# Mutating a minibinder against a Streptomyces nucleotidyl transferase domain

A phenylalanine juts from a helix of the target, flanked by acidic side chains and close to a set of strands. It is the landmark of our site on a Streptomyces polymerase nucleotidyl transferase domain-containing protein.

The target sequence: MSDLMSVSFGPMPLLTDALAGLEGVHRAYICGSWAARYNGEPGPPPADVDVLAVGDPDADALFDLAEEASRRLRRVVNVHRVSAEGWEARTDDPFLTSVRERPLVQLNLDLEAQ

The starting minibinder, 81 residues long: SLRAEVEALARELERVIRRADALPDEEEQERLLRAAYAEVFSRESPMVIFELQKELMRIGSRYPNVKRLSFRISQELAAAQ

The two are predicted to dock like this:
């Protein structure tokens, strides 16, 4: 539906490109209110963009990514690193369980590797 | 409430961030921040920590000498849970 364009797709291409260029990121998702709106849950327009980076990227590189993305999107971009082991193991970790129970939008990092 | 709890923790940690920002030595800045962040991150729920990290990023923009260090420490401590 054309009104889905009101939930900006701008974060997805920008973040996909940035994260695909970052060593150590195996998977990445947008979560939080942006992902909820993208998946059709009602609520206010998202004020920020929450990114989950699965892997072991360098924290300084993540900081630079978040700063630059925030500048380009004119929105706060929050980036959270999660270990691949924790994410893949699907353990009883209460934090990862709560994240997986909410909407996630996976960023296809393979498109940028082409 | 979750929001009220997160805001209170952020105010508590901002006092430490401000002190660290004023220090000339990065090793001492890191020691101060890591001690305070570890104490909070060790006792709070994962959801509180997730929301707190967002507030710490917002606060960090006001403290240029330590914003990168604050981010690094928060990511390291959150991942250790």
């Amino acid at each position: 539906m054309s009104d889905l364009m009101s939930v900006s797709f701008g974060p997805m291409p920008l973040l996909t490109d940035a994260l695909a260029g970052l060593e150590g990121v195996h998977r990445a998702y947008i979560c939080g209110s942006w992902a909820a709106r993208y998946n059709g849950e009602p609520g206010p327009p998202p004020a920020d963009v929450d990114v989950l980076a699965v892997g072991d990227p360098d924290a300084d590189a993540l900081f630079d990514l978040a700063e630059e993305a925030s500048r380009r999107l004119r929105r706060v971009v929050n980036v959270h690193r999660v270990s691949a082991e924790g994410w893949e193991a699907r353990t009883d970790d209460p934090f990862l369980t709560s994240v997986r129970e909410r909407p996630l939008v996976q960023l296809n990092l393979d498109l940028e590797a082409q | 409430s979750l929001r009220a709890e997160v805001e209170a923790l952020a105010r508590e940690l901002e006092r430490v961030i401000r002190r660290a920002d004023a220090l000339p030595d990065e090793e001492e800045q890191e020691r101060l921040l890591r001690a305070a962040y570890a104490e909070v991150f060790s006792r709070e729920s994962p959801m509180v920590i997730f929301e707190l990290q967002k507030e710490l990023m917002r606060i960090g923009s006001r403290y240029p000498n330590v914003k990168r260090l604050s981010f690094r420490i928060s990511q390291e401590l959150a991942a250790a849970q």

All structures and binding changes here are computational predictions, not observations. Each design is made from the best one so far, called the template, and mutations are always in the binder.

At the start, binder helix 3 lies against the target's strands and its loop residue F95. Binder helix 4 meets the helix bearing the landmark, F63.

## Design 1: K54Q

Relative to the template, K54Q makes the predicted interaction weaker. On helix 3, K54 touches target N78 and forms a salt bridge with D50. Glutamine rests on target H80 instead, and binder Q75 gains packing against target R81. Neither contact seems to repay the lost charge pair.

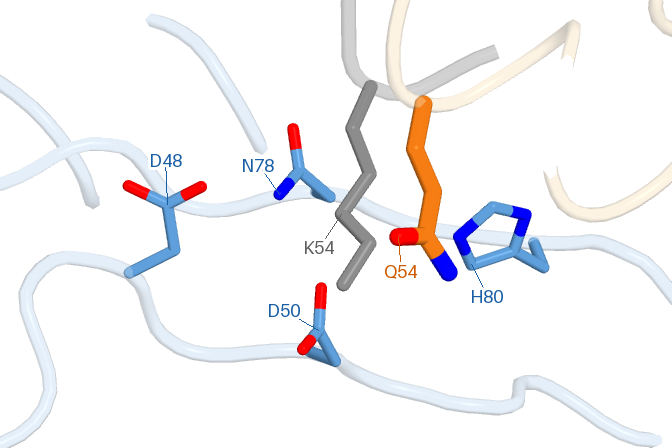
K54Q, with the old side chain gray, the new one orange, and target D48, D50, N78 and H80 blue. Each close-up shows one of several predicted models, with close polar atoms joined by dashes; a bond that most other predictions lack is treated as absent in the text.

## Design 2: F50R

The F50R variant is dropped, as it is predicted to bind worse. The helix 3 phenylalanine lies against target H80 and F95, while arginine keeps only F95. A flat, nonpolar ring probably suits these aromatic neighbours better than a flexible, charged chain.

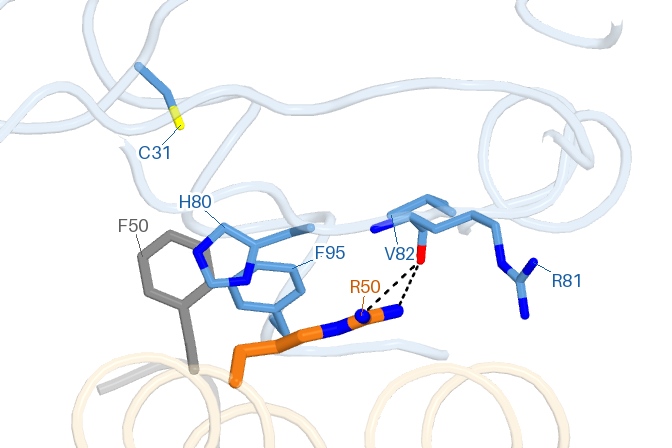
F50R with target C31, H80, R81, V82 and F95.

## Design 3: F71D

F71D, placed in the template, shifts predicted binding very unfavorably. F71, on helix 4, nestles against target L62 and F63. With aspartate, the binder has no reliable placement, plausibly because burying a charge on this greasy patch is costly.

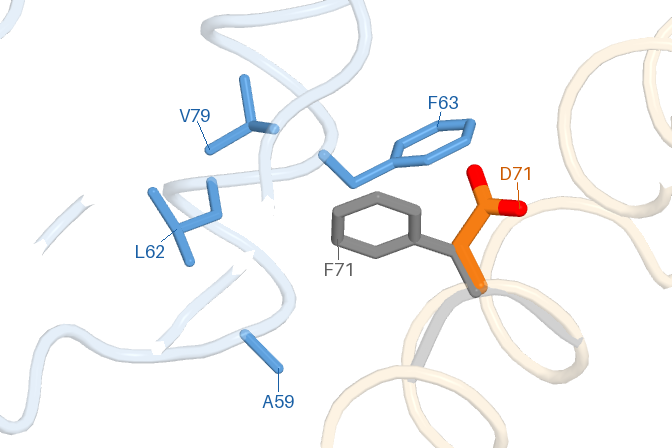
F71D laid onto the template's pose, with target A59, L62, F63 and V79.

## Design 4: F71L and R72I

When F71L and R72I are modelled, the complex is greatly destabilized. The pair removes both the ring at 71 and an arginine that touches target A59 and pairs with D60. No trustworthy arrangement emerges, and this design alone cannot divide the blame.

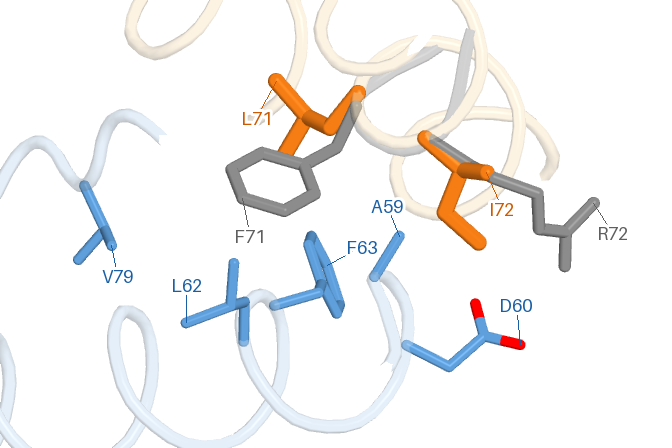
F71L and R72I laid onto the template's pose, with target A59, D60, L62 and F63.

## Design 5: R68K

The binder is changed by R68K, and predicted binding is enhanced. On helix 4, arginine forms salt bridges with target D60 and D64 and a hydrogen bond to the D60 backbone. Lysine still lies against D60 and F63 but bridges only to D64. These contacts do not explain the gain. K68 enters the template.

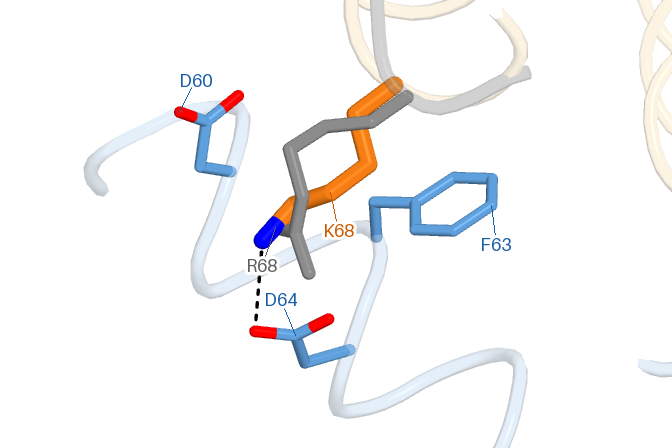
R68K with target D60, F63 and D64.

## Design 6: P46E, F50Y and E76V

The binder receives P46E, F50Y and E76V, and the predicted outcome is a decline. Position 46 still touches target F95, but now brings a negative charge near target D93. Y50 keeps the phenylalanine's partners, and position 76 only grazes target R81 either way. Repulsion is a plausible cause, though no mutation is isolated.

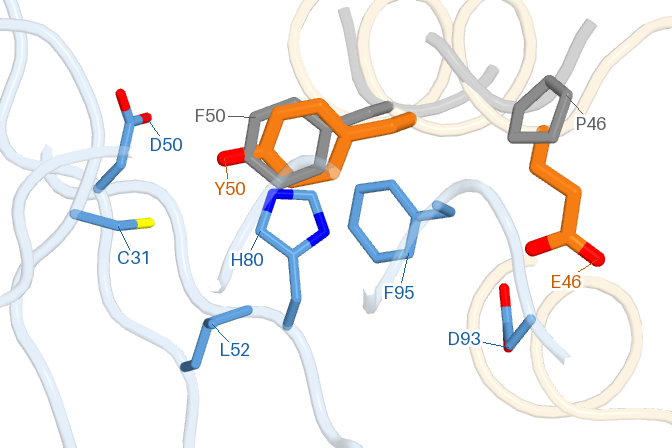
P46E and F50Y with target L52, H80, D93 and F95.

## Design 7: R72V

R72V makes the modelled interaction neither stronger nor weaker. Valine gives up the salt bridge to target D60 but touches both A59 and D60, while binder K54 picks up target H80. The bridge appears dispensable here. The template keeps R72.

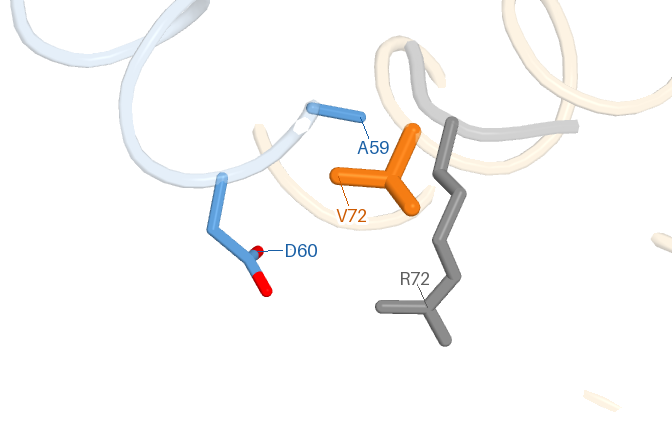
R72V with target A59 and D60.

## Design 8: M57A and F71A

The variant with M57A and F71A is dropped, with far worse predicted binding. In the template, M57 merely brushes target A66, V77 and N78, whereas F71 covers A59, L62 and F63. The double alanine cannot be placed with confidence. Losing the ring is the likelier cause, but the effects are not separated.

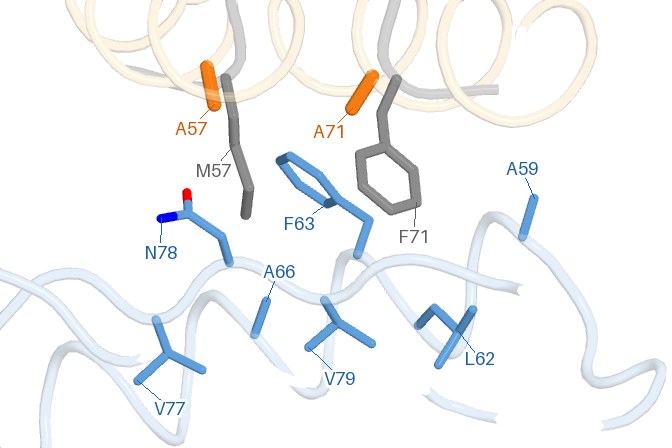
M57A and F71A with target A59, L62, F63, A66, V77 and N78.

## Design 9: F71R

Placing F71R in the template shifts computed binding sharply for the worse. Packing on target A59, L62 and F63 gives way to an uncertain complex. A positive charge appears no more welcome on this patch than a negative one.

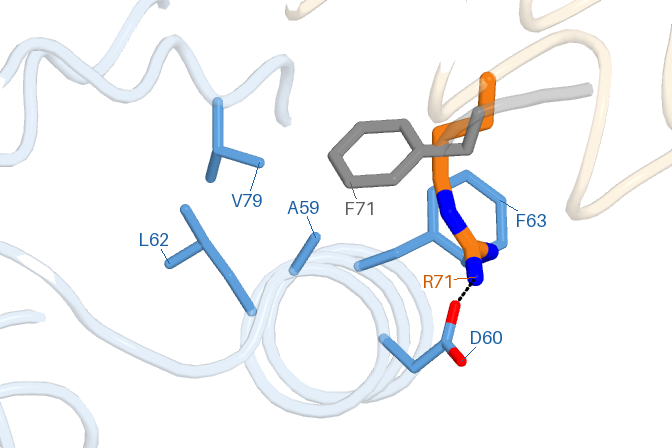
F71R with target A59, D60, L62, F63 and V79.

## Design 10: F71L

When F71L is modelled alone, the complex is strongly destabilized. Leucine yields no dependable fit where the ring meets target A59, L62 and F63, so it could account for design 4 without R72I. Being hydrophobic is apparently not enough.

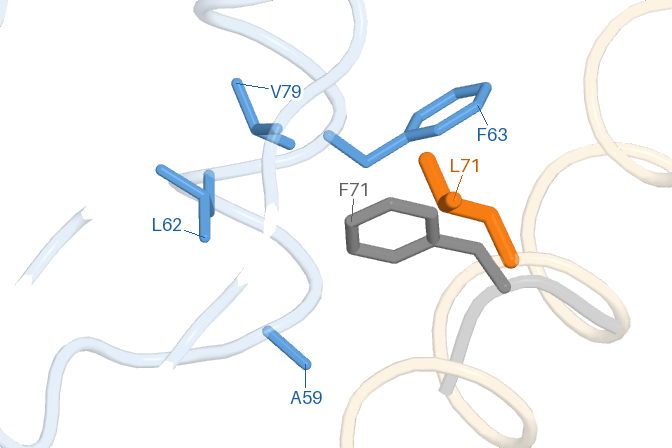
F71L with target A59, L62, F63 and V79.

## Design 11: R15P and M47E

The binder is changed by R15P and M47E, and what follows is stronger predicted binding. On helix 3, M47 hardly reaches target S98, whereas E47 rests against F95, perhaps through its methylene groups. Binder F50 also gains target L52. Position 15, in helix 1, has no lasting target contact before or after, though proline can bend a helix. Credit belongs to the pair, and both join the template.

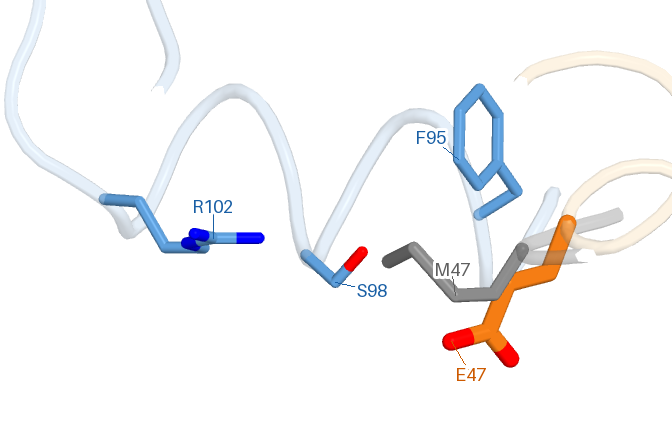
M47E with target F95, S98 and R102.

## Design 12: K68R

The reversion K68R is made, and the outcome is no change in predicted binding. Arginine recovers its salt bridge and backbone hydrogen bond with target D60, while binder F71 loses target A59 and V79. These effects may cancel. Lysine's earlier advantage does not show in this background, but the template keeps it.

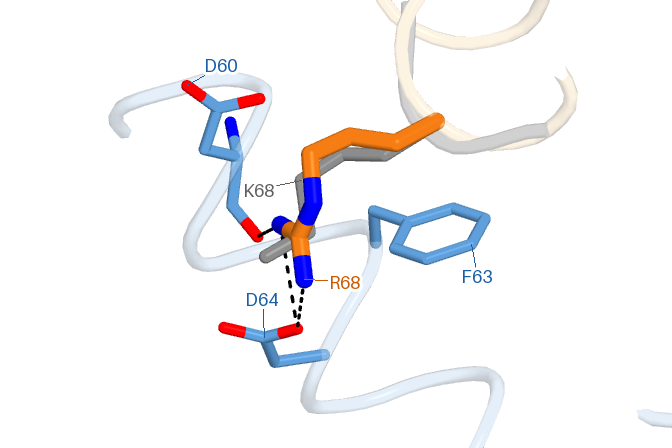
K68R with target D60, F63 and D64.

## Design 13: K67E and F71M

Relative to the template, K67E and F71M make the predicted interaction much weaker. Binder K67 leans on target F63 and pairs with target E67, which a glutamate would be expected to repel. Methionine meanwhile replaces the ring at 71. Either could explain why no convincing complex is found.

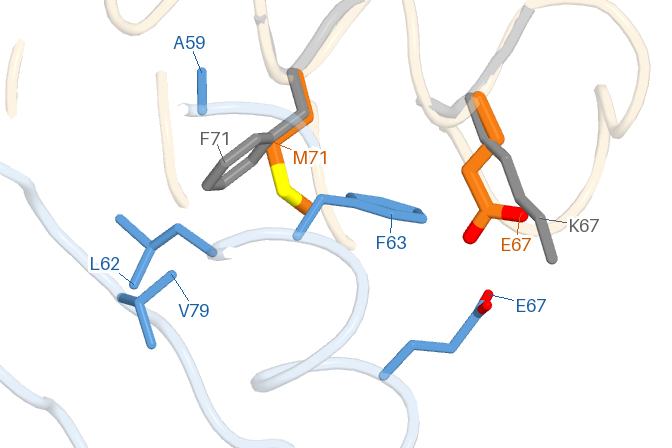
K67E and F71M laid onto the template's pose, with target L62, F63, E67 and V79.

## Design 14: F71W

The F71W variant is predicted to bind far worse and is dropped. Tryptophan keeps the same target partners, A59, L62, F63 and V79, but binder F50 loses target L52. The larger ring may nudge the binder out of position, although the contacts hardly explain so large a penalty.

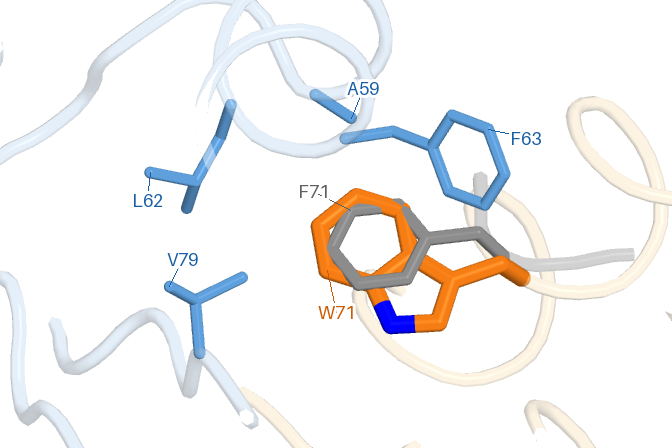
F71W with target A59, L62, F63 and V79.

## Design 15: D25S, S61N and K68R

D25S, S61N and K68R, placed in the template, shift predicted binding favorably. Neither loop position 25 nor helix 3 position 61 contacts the target consistently, before or after. R68 regains its polar bonds to target D60, while binder M57 loses target F63 and binder F71 loses target A59.

Since K68R alone is neutral in this template, one or both of the other mutations probably contribute, in a way the contacts do not reveal. All three are carried forward.

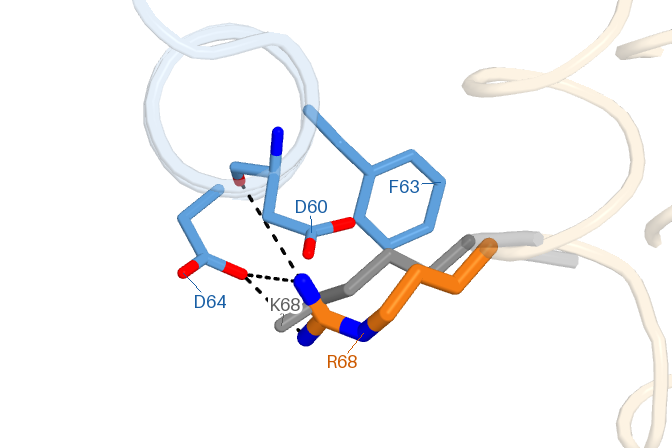
K68R beside target D60, F63 and D64.

## Design 16: K67Y and E76D

When K67Y and E76D are modelled, the complex is severely destabilized. Tyrosine stays against target F63 but replaces the salt bridge to target E67 with a hydrogen bond. Position 76 goes from a glancing contact with target R81 to a salt bridge. The lost charge at 67 is the natural suspect, though neither mutation is tested alone.

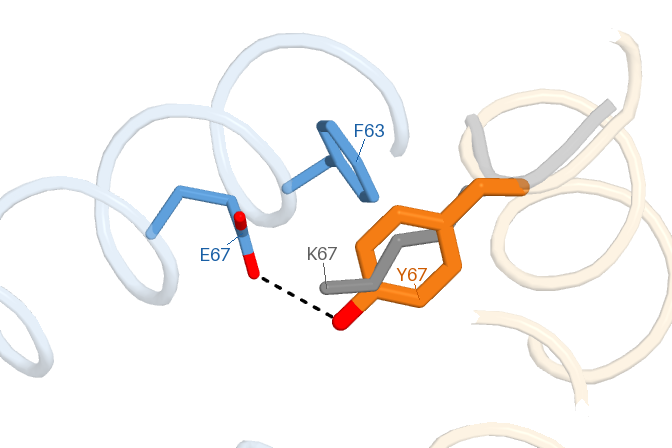
K67Y with target F63 and E67.

## Design 17: S42E

The binder is changed by S42E, with no net effect on predicted binding. Neither side chain at this helix 2 position steadily engages the target, and the template keeps serine.

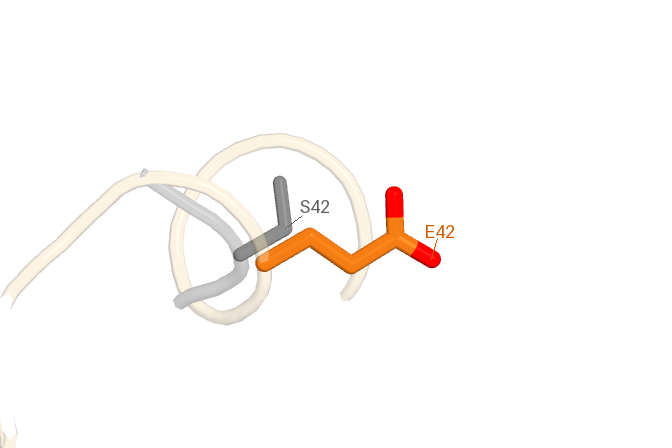
S42E, with no target residue close enough to draw.

## The final design

Design 15 is the best overall and is predicted to bind far better than the start. It carries R15P, D25S, M47E and S61N, with position 68 back at its original arginine.

Its sequence: SLRAEVEALARELEPVIRRADALPSEEEQERLLRAAYAEVFSRESPEVIFELQKELMRIGNRYPNVKRLSFRISQELAAAQ

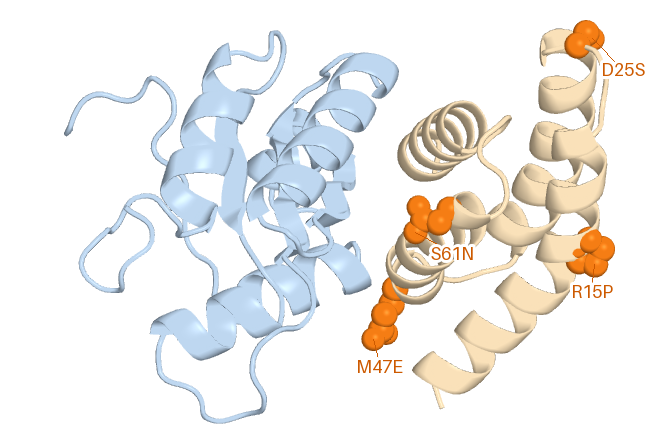
The final complex, with the target pale blue, the binder pale orange, and side chains that differ from the start as orange spheres.

## What this target wants

Above all, the predictions favor phenylalanine at binder position 71, against target L62 and F63. They also favor phenylalanine over arginine at 50, where it meets target L52, H80 and F95. Binder P46 and E47 add packing on F95.

Around these rings, the favored designs match target acids with positive side chains: K54 with D50, K67 with E67, and lysine or arginine at 68 with D64. Position 72 accepts arginine or valine. Binder Q75 hydrogen-bonds to the backbone of target V79 and R81, though no alternative is tested.

The predictions argue against charged, aliphatic or larger replacements at 71, and against neutralizing K54. Less certainly, since the evidence comes from combined mutations, they discourage removing the positive charge at 67 or placing an acid at 46, near target D93.